The target was an HTH LytTR-type domain-containing protein from Paenibacillaceae.

Target sequence: MHQPVTRDRNNESEVIMMDMAEVLYIQTEDGAVVFHTSSGRVYPLVPSLSMYSKHIEALGFYKLDRTNLVNMRKLKDFDEKRGLVYFDETSSADRQSAIVAFMNIGKLKDLITSWIERNLK

Starting nanobody, numbered sequentially along the chain: QVQLVESGGGVVQPGRSLRLSCAASGFTVSYANIGWYRQAPGKQRELVASIDYLDDSINYADSVKGRFTISRDNSKNTMYLQMNSLKPEDTAVYYCAKEPLSLSDSPEYYWGQGTQVTVSS

Predicted complex (target, then binder):
């Protein structure tokens, strides 16, 4: 499923079609909905998620914190002590990460590690 | 796809108990916000009980507190509503529901077909 996005928060740049299966995670940042991809941030023209929530559920997105939706098929690593999931296997300081809710991290750990094991096969 | 199938409704006398079941498929009940709603004839659908999976908090409508208990059995992927001390005003169609994936509140829930509960002499 593709959605129209731009690389500019104000939607003043060229519109590109984003394959939602390639989005790593979705997060609200300073009042804007942001799609995080391997090539950086993109901004949907339609910021309301209600129009495509069922499609991203089918792609394997889960809420791991109240502020995010995470593509579980893209997970590669989990740091339980910091409450962060990662989308590549490198340990570089520039790794993209998403927050995991500490209130229920033990239960979310089981979900996360199950997906990472599946993804790394 | 998400499916929810209620069972356990019936006709009972006031003061009796019923247990409703909701068999879920297409998602895991422990990793979703889920709940029970009811709709009496001529009234709007109203929340009865819900579970937030990020912190496992449970919310009950004031009218059912102390009488109804929501629960789930993760091994059966099933949600339950134990209804004790039933009153005629509990007469309604009862629905199980799953919240869609969203960064904000959404009105577009997934619904079961409903099961009738009738409390009368």
């Amino acid at each position: 499923m593709h959605q129209p996005v731009t690389r500019d928060r104000n939607n003043e740049s060229e519109v590109i079609m984003m394959d939602m299966a390639e989005v790593l995670y979705i997060q609200t940042e300073d009042g804007a909905v942001v799609f995080h991809t391997s090539s950086g941030r993109v901004y949907p023209l339609v910021p309301s998620l209600s129009m495509y929530s069922k499609h991203i559920e089918a792609l394997g997105f889960y809420k791991l914190d109240r502020t995010n939706l995470v593509n579980m098929r893209k997970l590669k690593d989990f740091d339980e002590k910091r409450g962060l999931v990662y989308f590549d296997e490198t340990s570089s300081a520039d790794r993209q990460s998403a927050i995991v809710a500490f209130m229920n991290i033990g239960k979310l750990k089981d979900l996360i590690t199950s997906w990472i094991e599946r993804n790394l096969k | 796809q998400v499916q929810l199938v209620e069972s356990g409704g019936g006709v009972v006398q006031p003061g009796r108990s019923l247990r409703l079941s909701c068999a879920a498929s297409g998602f895991t009940v422990s990793y979703a916000n889920i709940g029970w709603y009811r709709q009496a004839p001529g009234k709007q659908r109203e929340l009865v009980a819900s579970i937030d999976y990020l912190d496992d908090s449970i919310n009950y409508a004031d009218s059912v507190k102390g009488r109804f208990t929501i629960s789930r059995d993760n091994s059966k992927n099933t949600m339950y509503l134990q209804m004790n001390s039933l009153k005629p005003e509990d007469t309604a169609v009862y629905y199980c529901a799953k919240e869609p994936l969203s960064l904000s509140d959404s009105p577009e829930y997934y619904w079961g077909q409903g099961t009738q509960v009738t409390v009368s002499s």

All structures and changes in binding described here were computed, and none was measured.

Y31I yielded a binder that was predicted to grip the target far less firmly than the starting nanobody. The CDR1 tyrosine had rested against target Y62, K107 and L111, whereas the isoleucine design could not be placed reliably on the target. A shorter, branched side chain probably could not cover the surface spanned by the ring. The starting nanobody remained the parent sequence.

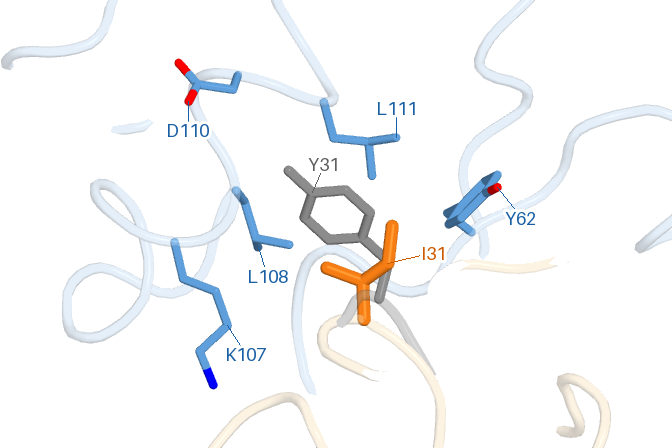
Y31I is shown near target Y62, K107 and L111, with the old side chain gray, the new one orange and target residues blue. Here and below, any dashes link polar atoms that lie close in one sampled model; the discussion ignores those that don't recur across predictions.

The S30L+N33D design was a better predicted binder than the parent sequence, and both CDR1 replacements were carried forward. L30 kept the backbone hydrogen bond to target K107 and added packing against it, plausibly because a lysine's hydrocarbon stem suits leucine. Position 33 made no persistent contact before or after. Binder Y53 lost a backbone hydrogen bond to target N104, and binder Y110 its packing against target E57. Neither replacement was tested alone, so the gain belonged to the pair.

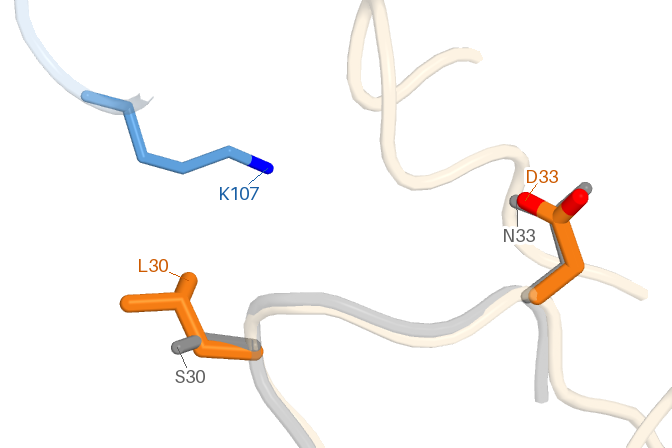
S30L+N33D is shown with target K107.

With L30F+Y109D on the binder, computed affinity decreased relative to the parent sequence, and the pair was dropped. F30 touched target K107 much as leucine had. In CDR3, Y109 had grazed target K54, while D109 had no lasting contact, and neighboring binder Y110 lost a hydrogen bond to target E57. That loss may have contributed, although a cost from the larger ring at position 30 could not be excluded.

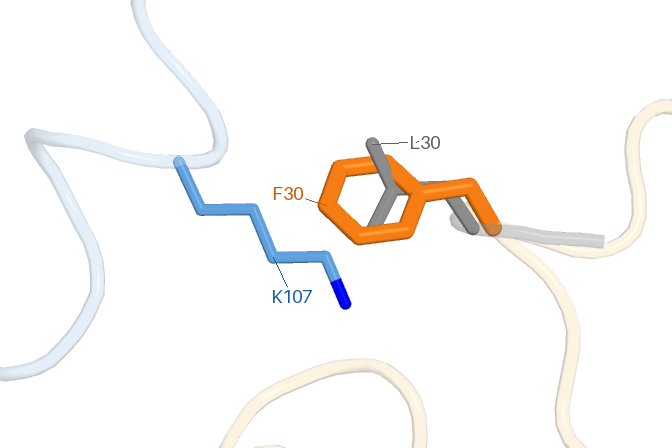
L30F is shown beside target K107.

Modelling suggested that D52F+E99G severely hindered recognition of the target, so the parent sequence stayed. D52 in CDR2 had formed a salt bridge with target R66, and E99 in CDR3 had only brushed target E57. No dependable complex emerged for the new design. Removing the charge that complemented the arginine was a likely cost, but glycine could also have loosened CDR3.

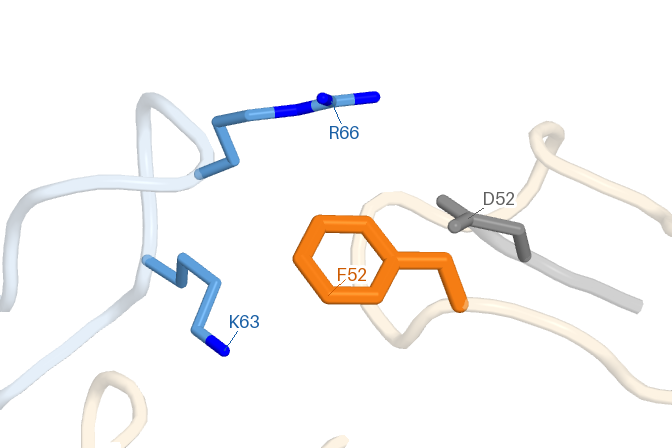
D52F is shown with target K63 and R66.

Y31R+L103T produced a binder expected to hold the target much more weakly than the parent sequence, and it was set aside. Y31 had lain against target Y62, K107 and L111, while L103 in CDR3 had nestled among target Q27, L49, T67, N68 and L69. The new design's placement was too uncertain to assign contacts. Arginine would bring positive charge near a target lysine, and threonine offers less nonpolar surface than leucine, so either could have hurt.

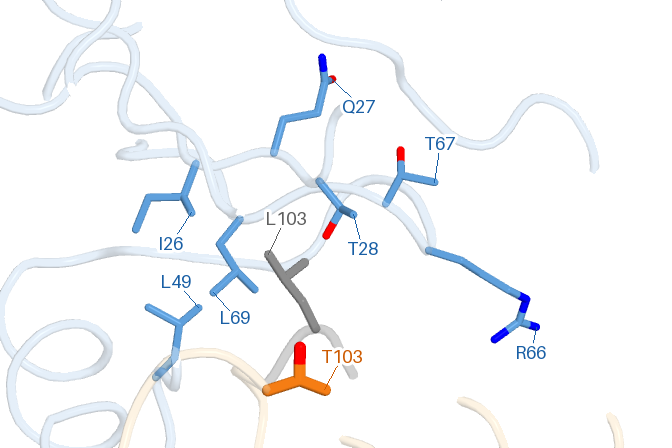
L103T is laid onto the earlier design's pose, among target residues including Q27, L49, T67 and L69.

The Y53F+D56G design was modelled as a far worse binder than the parent sequence and was not kept. In CDR2, Y53 had hydrogen-bonded to the backbone of target K63 and leaned on K63 and L108. Binder D56 had made a hydrogen bond to target N104 and a salt bridge to K107. The replacements removed the hydroxyl and the carboxylate together, which may explain why no convincing bound arrangement was found.

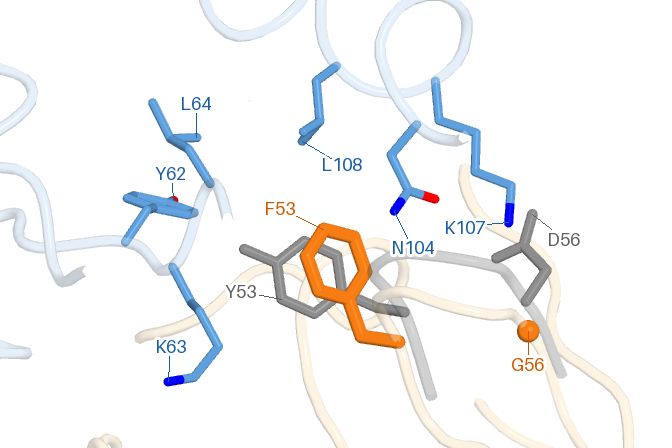
Y53F+D56G is shown with target K63, N104, K107 and L108.

With L54F+L101P, predicted affinity fell steeply relative to the parent sequence, which was retained. L54 in CDR2 had lain along target K63 through R66. L101 in CDR3 had contacted target E57, F61, Y62 and L69, with a backbone hydrogen bond to E57. The design gave no trustworthy binding geometry. Phenylalanine may have been too bulky, while proline restricts the backbone and lacks an amide hydrogen, but their effects could not be separated.

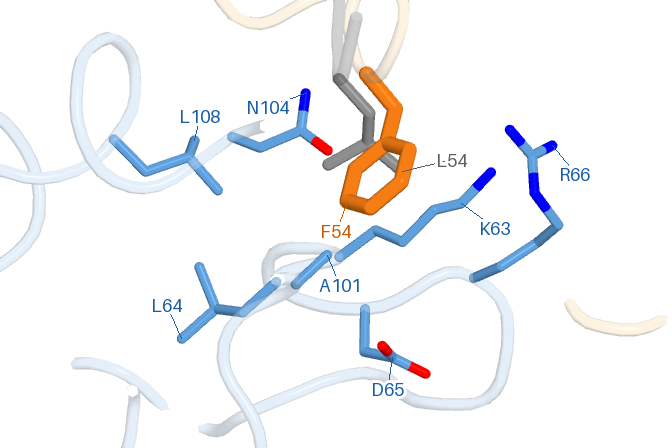
L54F is shown alongside target K63, L64, D65 and R66.

The model suggested that T28S had essentially no effect on recognition, and the parent sequence was unchanged. Neither threonine nor serine at this CDR1 position engaged the target consistently, which fitted a neutral exchange of small hydroxyl-bearing residues. Binder Y31 gained a hydrogen bond to the backbone of target K107, without evident benefit.

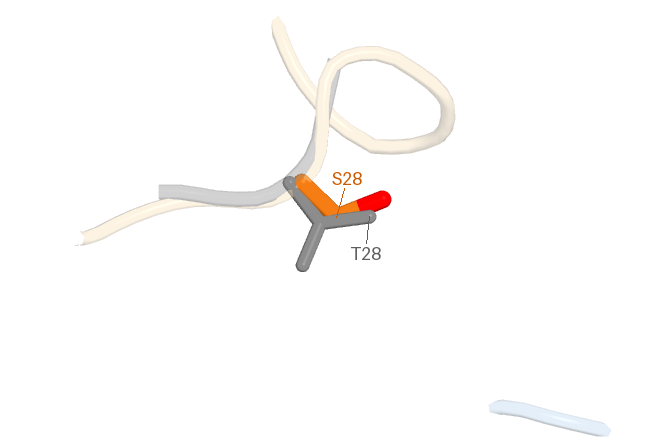
T28S is shown with no target residue close enough to draw.

P100V yielded a binder predicted to grip the target more firmly than the parent sequence. The CDR3 proline had only skimmed target S53, K54 and E57. Valine settled against S53 and K54 on that helix, and adjacent binder L101 gained a backbone hydrogen bond to target S53. The branched nonpolar side chain probably fitted the helix better, and release from proline's constraint may have let the loop adjust. P100V joined S30L+N33D in the parent sequence.

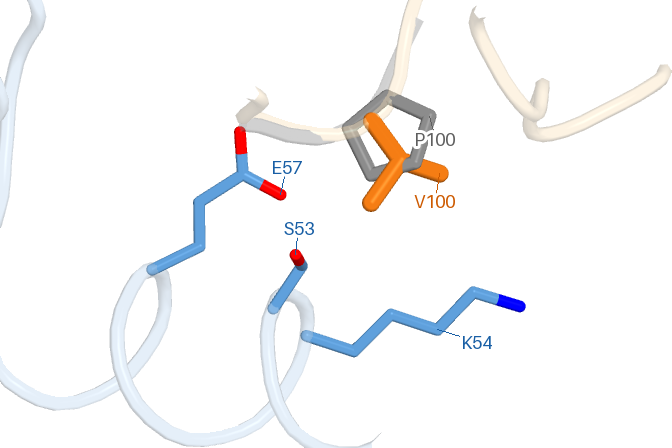
P100V is shown with target S53, K54 and E57.

The A32S design was about as good a predicted binder as the new parent sequence and was not adopted. This CDR1 position had no stable target contact as either alanine or serine, so the added hydroxyl apparently found no partner across the interface.

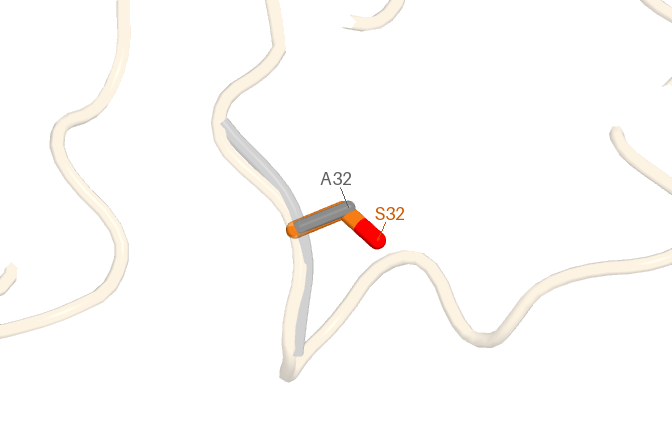
A32S is shown without target residues, none being near enough to draw.

With D56L on the binder, computed affinity dropped sharply relative to the parent sequence, and aspartate was kept. Leucine still touched target K107 but could supply neither the salt bridge to it nor the hydrogen bond to target N104. Binder Y53 also lost its packing against target K63 and L108. This single replacement suggested that nonpolar contact was a poor substitute for the carboxylate, which may also have helped position the rest of CDR2.

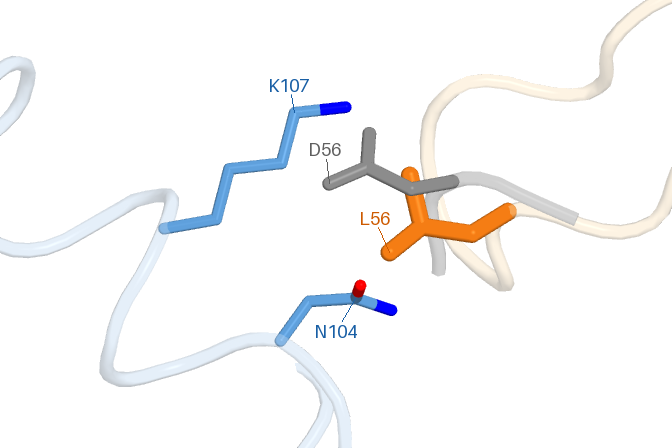
D56L is shown with target N104 and K107.

Modelling indicated that T28P+S57T left recognition about where it was, so the parent sequence stood. P28 reached target Y62, which threonine had not steadily touched, while position 57 in CDR2 stayed unengaged. Binder Y31 gained a hydrogen bond to the backbone of target K107, and binder Y53 lost contact with target L108. These changes may have offset one another or simply mattered little.

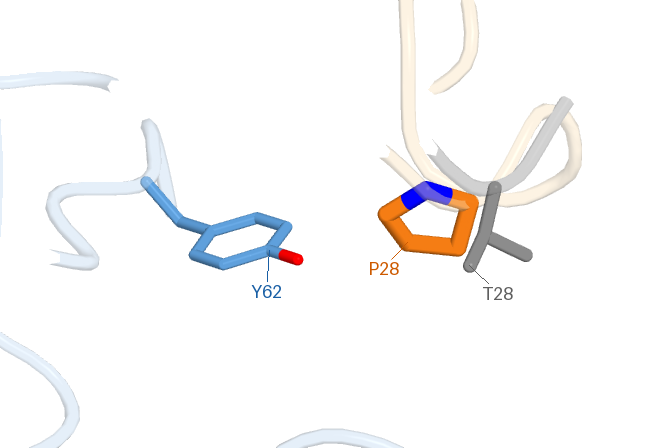
T28P is shown beside target Y62.

D55L gave a binder expected to hold the target less firmly than the parent sequence, and it was discarded. The CDR2 aspartate had formed a salt bridge with target R66, whereas leucine made only glancing contact with target M103 and N104. Binder D52 lost its own bridge to that arginine, and binder Y53 and L54 both lost their packing against target L108. The aspartates at 52 and 55 therefore seemed to work together in holding the arginine.

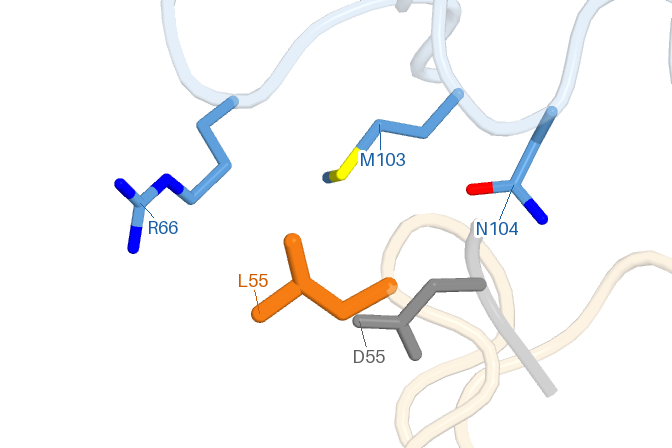
D55L is shown with target R66, M103 and N104.

The S102F design was predicted to bind about as well as the parent sequence and was not carried forward. S102 in CDR3 had made a backbone hydrogen bond to target K63, while phenylalanine merely brushed target L69. The backbone hydrogen bond of binder L101 switched from target S53 to E57, and binder D105 gained hydrogen bonds to target S48 and the backbone of L49. The loop appeared to compensate by finding other polar partners.

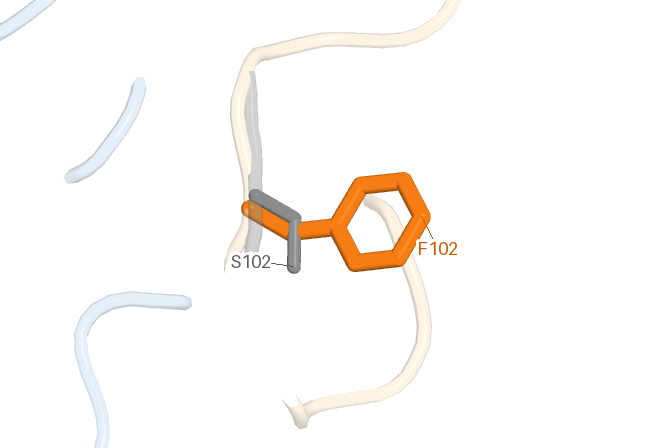
S102F is shown with no target residue within drawing distance.

With Y53R+V100L, modelled affinity decreased relative to the parent sequence, which stayed in place. R53 kept the backbone hydrogen bond to target K107 but lost tyrosine's hydrogen bond to target K63 and its packing against K63 and L108. Binder L54 also lost contact with target L108, and binder D56 its hydrogen bond to target N104. L100 met target S53 and K54 as valine had. The contacts pointed toward arginine being ill suited to a site flanked by lysines, though no design isolated it.

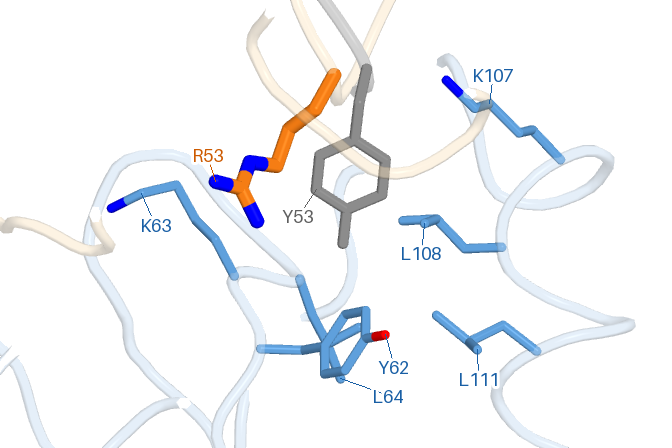
Y53R is shown among target residues including K63, K107 and L108.

The model suggested that D52G+Y110F greatly impaired recognition compared with the parent sequence, and neither replacement was kept. D52 had paired with target R66, and Y110 in CDR3 had rested on target K54 while hydrogen-bonding to E57. The new design could not be positioned with confidence. Glycine removed the charge and phenylalanine the hydroxyl, so either polar loss, or both, could have been responsible.

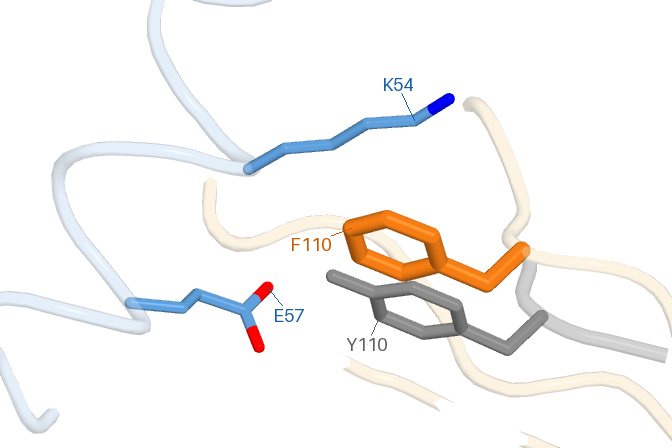
Y110F is shown with target K54 and E57.

Y53W+S102I yielded a binder predicted to grip far less firmly than the parent sequence, and it was rejected. W53 preserved the hydrogen bonds to target K63 and K107, but lay against K107, L108 and L111 where tyrosine had covered K63 and L108. I102 lost the backbone hydrogen bond to target K63 and only grazed S53 and L69. Binder D33 gained a salt bridge to target K63, yet binder L54, L101 and L103 lost interactions with target L108, S53 and L49, respectively. The added bulk may have unsettled both loops, although the contacts did not fully explain so large a decline.

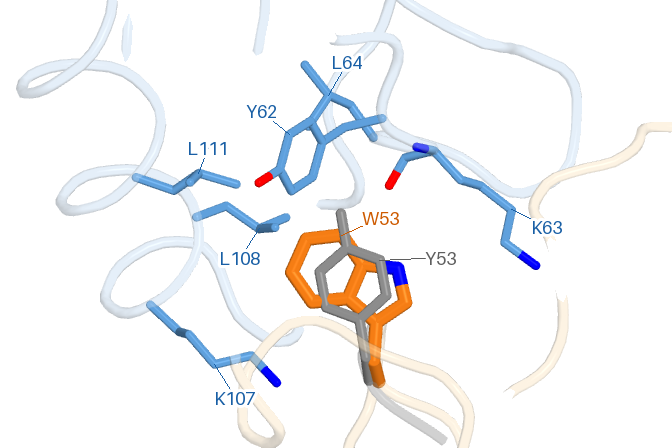
Y53W is shown with target K63, K107, L108 and L111.

The best design overall was S30L+N33D+P100V. It was predicted to bind far better than the starting nanobody, with moderate confidence in its modelled interface.

Final sequence: QVQLVESGGGVVQPGRSLRLSCAASGFTVLYADIGWYRQAPGKQRELVASIDYLDDSINYADSVKGRFTISRDNSKNTMYLQMNSLKPEDTAVYYCAKEVLSLSDSPEYYWGQGTQVTVSS

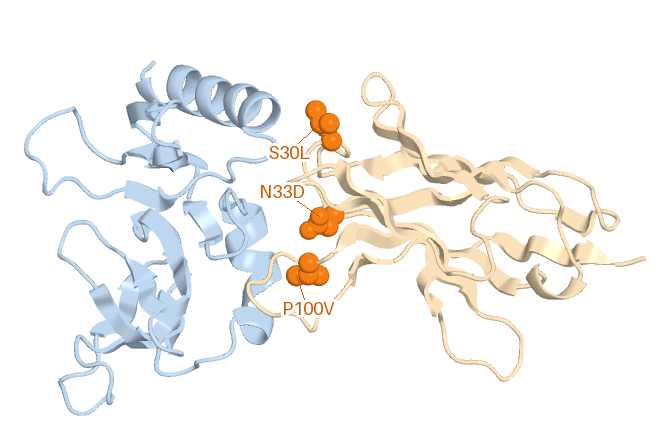
The whole final complex is shown with the target pale blue, the binder pale orange and side chains that differ from the start as orange spheres.

The predictions favored a binder with an acidic CDR2 facing the target's basic residues: D52 and D55 at target R66, and D56 at target K107 and N104. The evidence was clearest at binder positions 55 and 56, where leucine alone was harmful. They also favored tyrosine over isoleucine at binder position 31, against target K107 and L111, and valine over proline at position 100, against target S53 and K54. Binder L30 added nonpolar contact with target K107 and was favored together with D33.

Paired replacements gave less direct support for keeping the binder's leucines at 54, 101 and 103 for close packing, and its tyrosines at 53 and 110 for combined packing and hydrogen bonding. Binder K98 formed a salt bridge with target E57 but was never varied, while the replacements tried at 28, 32 and 57, and phenylalanine at 102, made little difference. The predictions argued against trading CDR2 carboxylates for hydrophobic side chains and, more tentatively, against arginine near the target's lysines, larger rings at binder positions 30, 53 and 54, and proline at 101.